# Editing a nanobody against a DUF4440 protein

The target is a DUF4440 domain-containing protein from Actinomycetes: MSSEVHEAASGQAEERAIRALFEATSAAWSDGDAGAFVGRYAQDATVILPGVHLRDRDGIRSAMGAAFAGPLKGSRRIHTTETVRFLGPDVAVVVTRSVTTFAGEVEPPADRWELATWTLVRRGGEWLVEAYHSSPAGLSG

The starting nanobody, numbered sequentially rather than by an antibody scheme: DVQLQESGGGLVQAGGSLRLSCAASGSLDIFMLVGWWRQAPGKEREFVARIDRYRRTRLADSVKGRFTISIDSAENTLALQMNRLKPEDTAVYYCFAFNLLEYWGQGTQVTVSS

Predicted structure:
């Protein structure tokens, strides 16, 4: 098998693994499970949103736990992958369109979506979130 | 960081009206949700109303039809219009903002007398 065919198959497998990571975090969100949510985050992972800077996995777990007990209770968050760029065999930069649906909403309002950049690293055969940064990208009200 | 300051509380007769305002040190548009919670003496803090930056609202059943929540983007203020006030509405009212982290004001007292 040529190296081009082998590399393409490996790239598809890694893209599937990255999509599985997003699905796992979305499932943990729907379950309100902060421990499961950070299970695919690196110990020193950072999360940045407007007004928010979380500096490690423990901080992310704590913030998500509080949010799941409060405003995010019964919510869902969905990530739709726009791009996956591999900077090497163990480093990826991913852009998603992401949206939260609050409890009692049938579907997310079109104007609530965000753009997010994820830096992912592979360690021990497993993809982990190293950095996450997002901001609102929907229509102005 | 983000600071929230309520105003407009006070003493009012049952059936009367009050308008609460909340000024924010940063843009209210960065928050997924902003809103109002209240706490009566000896009770737990309870939800009153919320609004997102796109003006979608949700109100507690106990205040539907009587309270209205709004944002003035130009003044960067959150408002709660409270009409047909009842003694049961007596509480400290807190301005609340959320974008993964929660931000709370110091609270303003509303007292509704019989």
């Amino acid at each position: 098998m040529s190296s081009e065919v082998h590399e393409a198959a490996s790239g598809q497998a890694e893209e599937r693994a990255i999509r599985a990571l997003f699905e796992a975090t979305s499932a943990a969100w729907s379950d309100g499970d902060a421990g499961a949510f950070v299970g695919r985050y690196a110990q020193d992972a950072t999360v940045i949103l407007p007004g928010v800077h979380l500096r490690d996995r423990d901080g992310i777990r704590s913030a998500m736990g509080a949010a799941f007990a409060g405003p995010l209770k019964g919510s869902r968050r969905i990530h739709t992958t726009e791009t996956v760029r591999f900077l090497g065999p163990d480093v990826a930069v991913v852009v998603t369109r992401s949206v939260t649906t609050f409890a009692g909403e049938v579907e997310p309002p079109a104007d609530r979506w965000e753009l997010a950049t994820w830096t992912l690293v592979r360690r021990g055969g497993e993809w982990l979130v190293e950095a996450y940064h997002s901001s609102p990208a929907g229509l102005s009200g | 960081d983000v600071q929230l300051q309520e105003s407009g509380g006070g003493l009012v007769q049952a059936g009367g009206s009050l308008r609460l305002s909340c000024a924010a040190s940063g843009s209210l548009d960065i928050f997924m949700l902003v809103g109002w919670w209240r706490q009566a003496p000896g009770k737990e803090r309870e939800f009153v109303a919320r609004i997102d930056r796109y003006r979608r609202t949700r109100l507690a059943d106990s205040v539907k039809g009587r309270f209205t929540i709004s944002i003035d983007s130009a003044e960067n203020t959150l408002a709660l219009q409270m009409n047909r006030l009842k003694p049961e509405d007596t509480a400290v009212y807190y301005c609340f903002a959320f974008n993964l982290l929660e931000y709370w004001g110091q609270g303003t007292q509303v007292t509704v007398s019989s």

All structures and effects of edits described here are computed predictions, not measurements.

## CDR3 and the target's Pro71 loop

What does F98W do in the nanobody's CDR3? Predicted binding is about the same, so the starting design remains the parent. Phe98 lies against the target's Ala67, Pro71 and Leu72, and tryptophan trades Ala67 for the target's Phe102. Although the binder's Asp52 and Arg53 lose contacts elsewhere, this greasy patch seems to tolerate a larger ring.

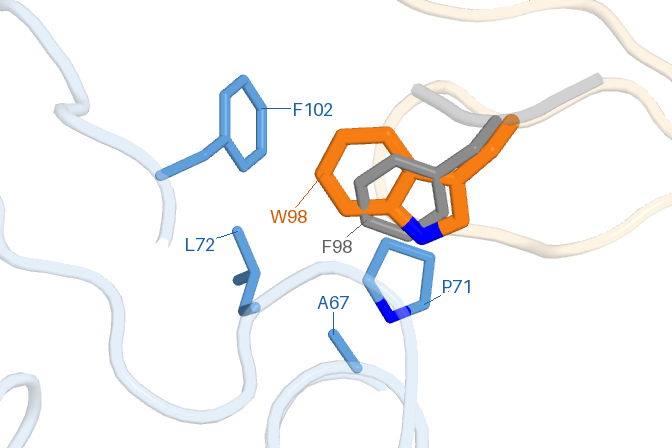
F98W beside the target's Ala67, Pro71, Leu72 and Phe102, with the old side chain gray, the new one orange and target residues blue. Throughout, dashed lines are the polar contacts of just the one model drawn; the discussion ignores those that don't recur across predictions.

How does nearby F96V fare? It is predicted to diminish binding. Phe96 rests on the target's Pro71, whereas valine makes no consistent contact. Aromatic rings stack well on proline, and valine is probably too short to reach it.

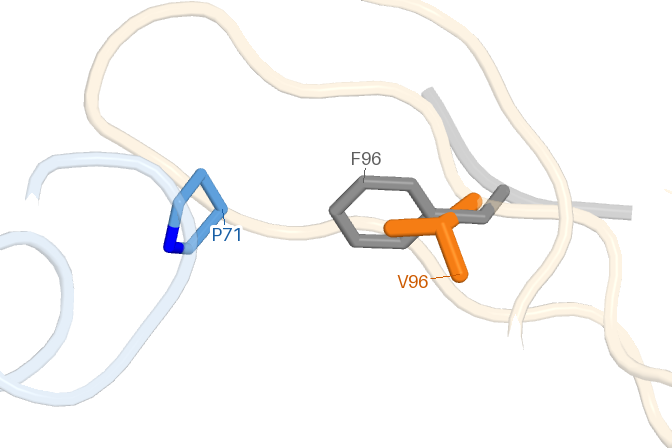
F96V with the target's Pro71.

## CDR2 and the loop around target Asp111

What happens with R56H in CDR2? Predicted binding is stronger, and this mutant becomes the parent. Histidine keeps arginine's contact with the target's Pro109 and replaces its salt bridge to Asp111 with a hydrogen bond. The binder's Arg53 also gains a salt bridge to the target's Glu114. A compact polar ring may fit this loop better than a long, flexible chain.

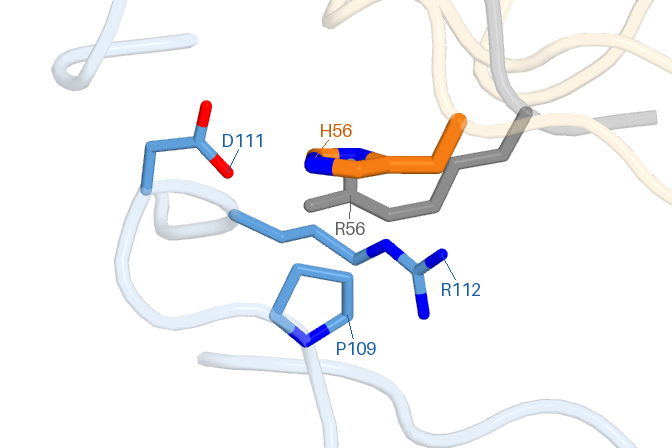
R56H with the target's Pro109, Asp111 and Arg112.

Does Y54I, in the same loop, make a difference? Predicted binding hardly moves, and the parent stays. Tyr54 touches the target's Asp111, Arg112 and Leu139 and hydrogen-bonds to the Trp113 backbone. Isoleucine keeps the first two contacts and adds Pro109. Elsewhere, the binder's His56 loses its hydrogen bond while Arg58 and Tyr103 each gain one, so the changes may cancel.

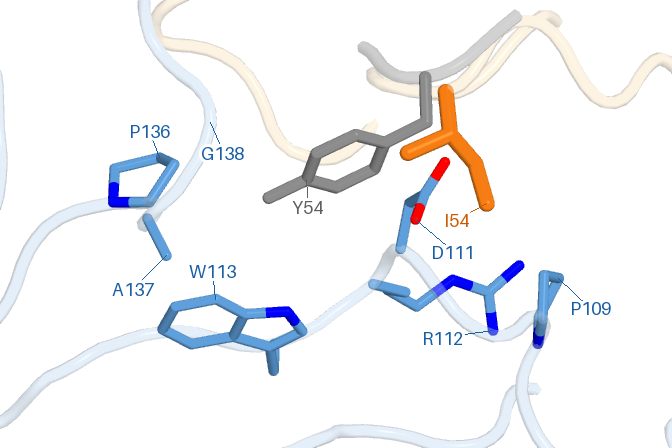
Y54I with target residues including Pro109, Asp111, Arg112 and Trp113.

## CDR1 and CDR3 along target Leu49 to Leu72

What about I30N in CDR1? It leaves predicted binding essentially unchanged and is not kept. Isoleucine and asparagine both sit against the target's Pro50, which suggests that this contact does not need a hydrophobic side chain.

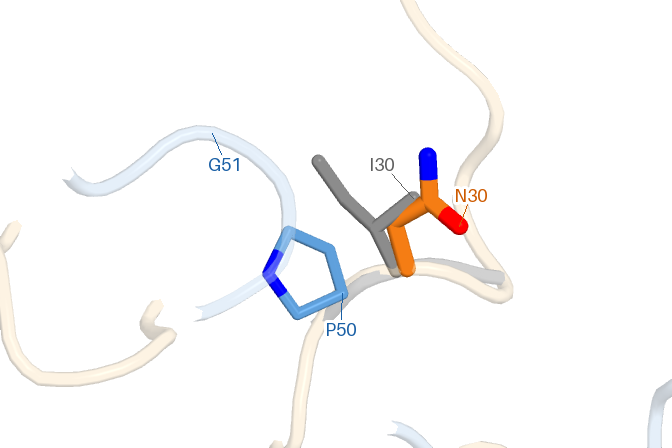
I30N with the target's Pro50 and Gly51.

How does CDR3 respond to N99W? Predicted binding is far weaker. Asn99 hydrogen-bonds to the backbone of the target's Pro50, and tryptophan gives that up to lean on Leu49 and Arg77. The new packing apparently cannot replace a small, well-placed polar group.

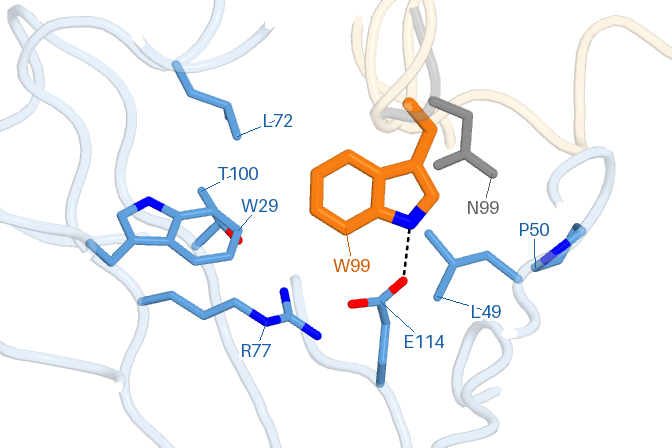
N99W with target residues including Leu49, Pro50 and Arg77.

What comes of F98Y, which adds a hydroxyl to the ring? This edit is predicted to diminish binding sharply. Tyrosine holds the target's Pro71 and Leu72 but loses Ala67. Tryptophan also loses Ala67, without harm, so that contact alone is an unlikely explanation. The hydroxyl may be pushed into nonpolar surroundings without a hydrogen-bonding partner.

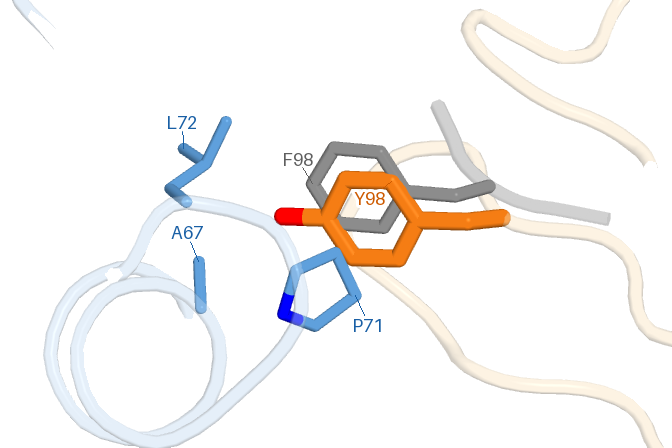
F98Y with the target's Ala67, Pro71 and Leu72.

Back in CDR1, what does L33K do? The mutant's predicted binding is much weaker. Like leucine, lysine touches the target's Phe102, and it adds both packing and a backbone hydrogen bond at Pro71. Meanwhile, the target's Val52 loses the binder's Leu101 and gains Asn99. The contacts do not readily explain so large a drop, but burying a charge among nonpolar residues could.

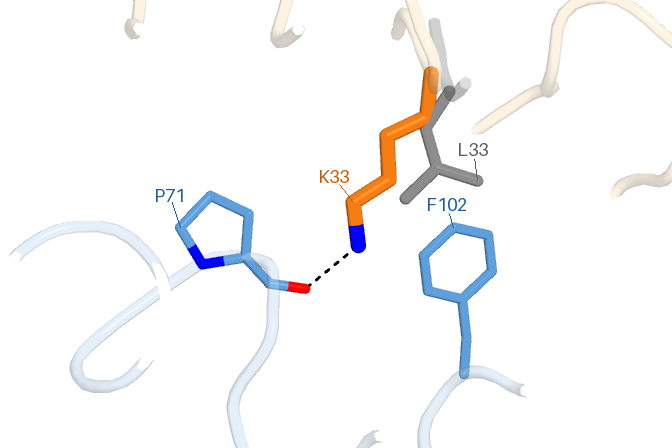
L33K with the target's Pro71 and Phe102.

And L100Q in CDR3? Predicted binding falls steeply. The binder's Leu100 nestles against the target's Leu49 and Met64, and glutamine touches both, plus Val52. All three are hydrophobic, so the amide probably sheds water and gets little in return. Touching more residues need not mean a better fit.

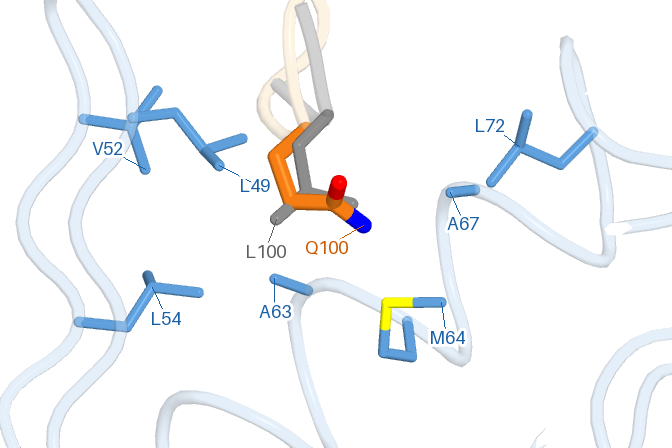
L100Q with target residues including Leu49, Val52 and Met64.

Where does F98N leave the design? Predicted binding is weaker. Of phenylalanine's three target partners, asparagine retains only Leu72, and the binder's Met32 loses the target's Phe102, though other binder residues pick up contacts. Together, the variants at 98 suggest a site that wants a large, mostly nonpolar ring. Asparagine may cost less than tyrosine because its polar group reaches less deeply.

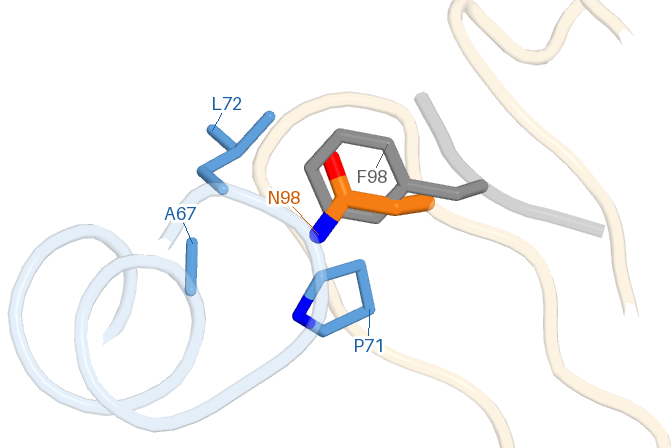
F98N with the target's Ala67, Pro71 and Leu72.

What is the effect of N99D, which keeps the shape and adds a charge? It is predicted to diminish binding. Aspartate touches the target's Val52 but lacks asparagine's hydrogen bond to the Pro50 backbone. Asparagine can donate a hydrogen to a backbone carbonyl, while charged aspartate cannot. Both replacements at 99 lose this bond, which points to its importance.

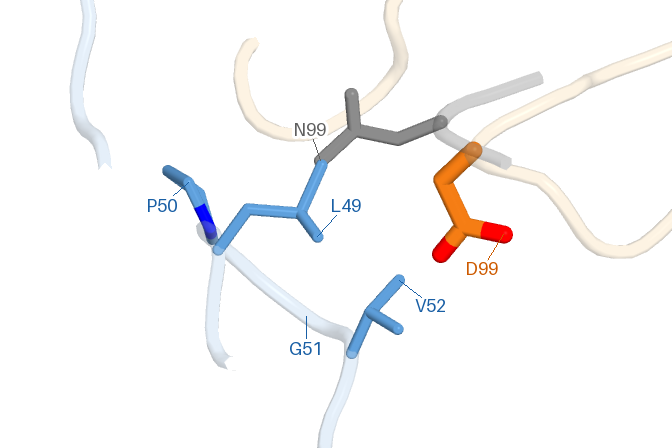
N99D with the target's Leu49, Pro50, Gly51 and Val52.

## CDR2 and the far end of CDR3

How does R53K play out in CDR2? Predicted binding is weaker, even though the charge is preserved. Arg53 forms a salt bridge with the target's Glu114 and lies against Pro136 and Leu139, while lysine merely grazes Pro136. Arginine's longer reach and broad, flat tip probably matter here.

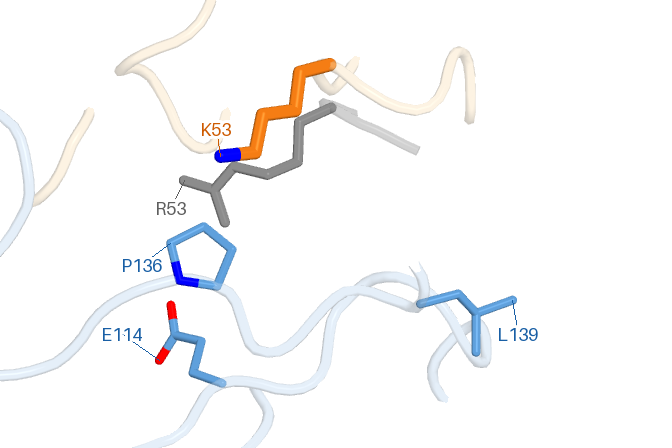
R53K with the target's Glu114, Pro136 and Leu139.

What does E102V do in CDR3? It is predicted to boost binding, and joins R56H in the new parent. The binder's Glu102 touches the target's Pro71, and valine keeps that contact while adding Ala66. A small hydrophobic group plausibly suits this surface better than a carboxylate.

The surroundings shift too. The binder's Trp37 meets target Gly70, its Leu100 reaches target Leu54, and its Tyr54 hydrogen-bonds to the backbone of target Asp111. The binder's Ile30 contact and Arg53 salt bridge disappear, so neither seems essential.

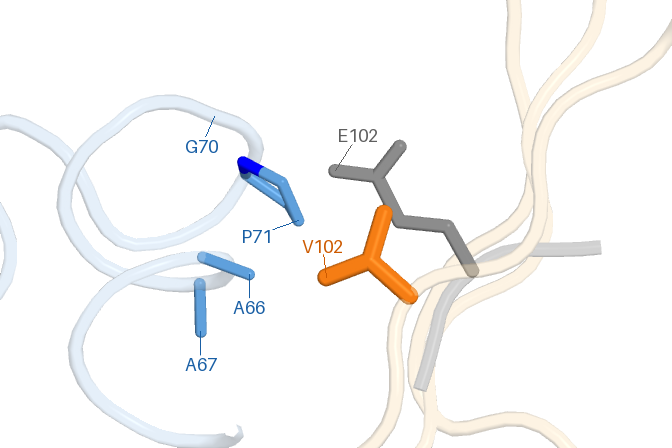
E102V with the target's Ala66, Ala67, Gly70 and Pro71.

What if Y54G removes a CDR2 side chain altogether? Predicted binding stays about level, and the parent is retained. Tyrosine packs against the target's Asp111 and Arg112 and hydrogen-bonds to the Asp111 backbone, while glycine only brushes Asp111. With isoleucine also neutral, this side chain appears to contribute little despite its contacts.

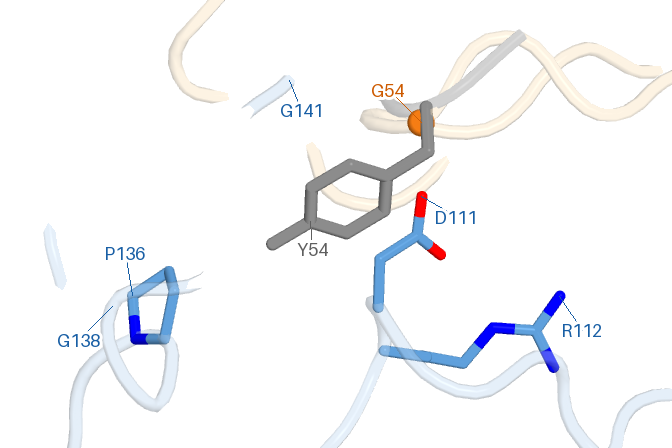
Y54G with target residues including Asp111 and Arg112.

How does R50I, at the start of CDR2, compare? Its predicted binding is weaker. The binder's Arg50 forms a salt bridge with the target's Glu105 and a hydrogen bond to the Ala103 backbone. Isoleucine can make neither and has no lasting target contact. The binder's Arg58 shifts its hydrogen bond from target Gly104 to Ala103, which apparently does not compensate.

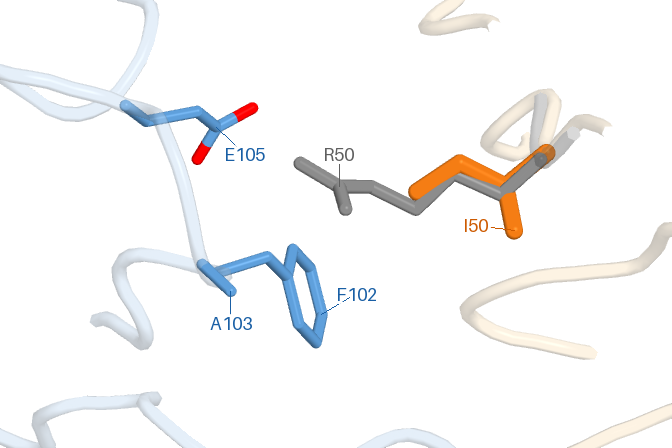
R50I with the target's Phe102, Ala103 and Glu105.

## CDR1 near target Phe102

What does M32E do in CDR1? Predicted binding is stronger, and the edit is carried forward. In the parent, Met32 only skims the target's Glu114. Glutamate packs against the target's Phe102 but also sits near Glu114, where like charges should repel. The new packing or the target's nearby Arg77 and Arg112 may offset this, but no salt bridge appears and the contacts leave the gain partly unexplained.

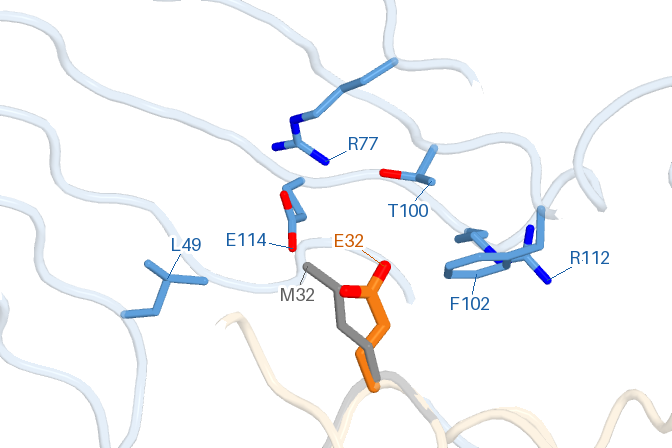
M32E with the target's Leu49, Arg77, Thr100, Phe102, Arg112 and Glu114.

## The whole interface

The best design combines R56H, E102V and M32E, and its predicted binding is far stronger than that of the starting nanobody, with a confidently modelled interface.

Its sequence is: DVQLQESGGGLVQAGGSLRLSCAASGSLDIFELVGWWRQAPGKEREFVARIDRYRHTRLADSVKGRFTISIDSAENTLALQMNRLKPEDTAVYYCFAFNLLVYWGQGTQVTVSS

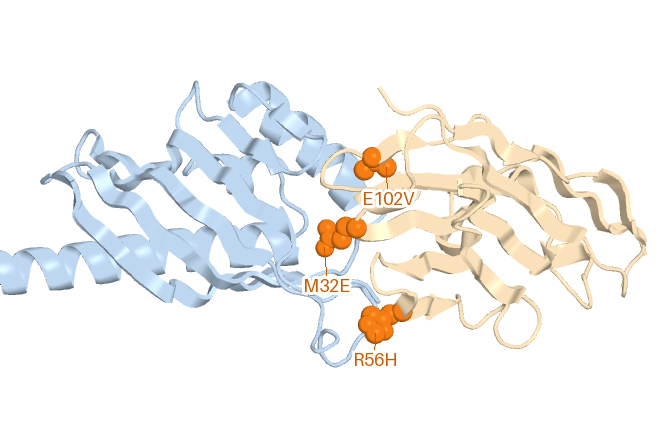
The final complex, with the target pale blue, the binder pale orange and side chains that differ from the start as orange spheres.

The predictions favor hydrophobic side chains against the target's Leu49, Met64, Ala66, Ala67, Pro71, Leu72 and Phe102. On the binder, that means phenylalanine at 96, phenylalanine or tryptophan at 98, leucine at 33 and 100, and valine at 102.

Around that patch, they favor specific polar partners. The binder's Asn99 bonds to the backbone of target Pro50, its Arg50 pairs with target Glu105, and its His56 bonds to target Asp111. Arginine is preferred to lysine at binder position 53, beside target Pro136, and glutamate to methionine at 32, for less certain reasons. Binder positions 30 and 54 tolerate the replacements tried.

The edits to avoid, by these predictions, are those that put a charge, amide or hydroxyl into the hydrophobic patch, shrink Phe96, or remove the polar bonds of the binder's Asn99 and Arg50, even when the replacement makes new contacts.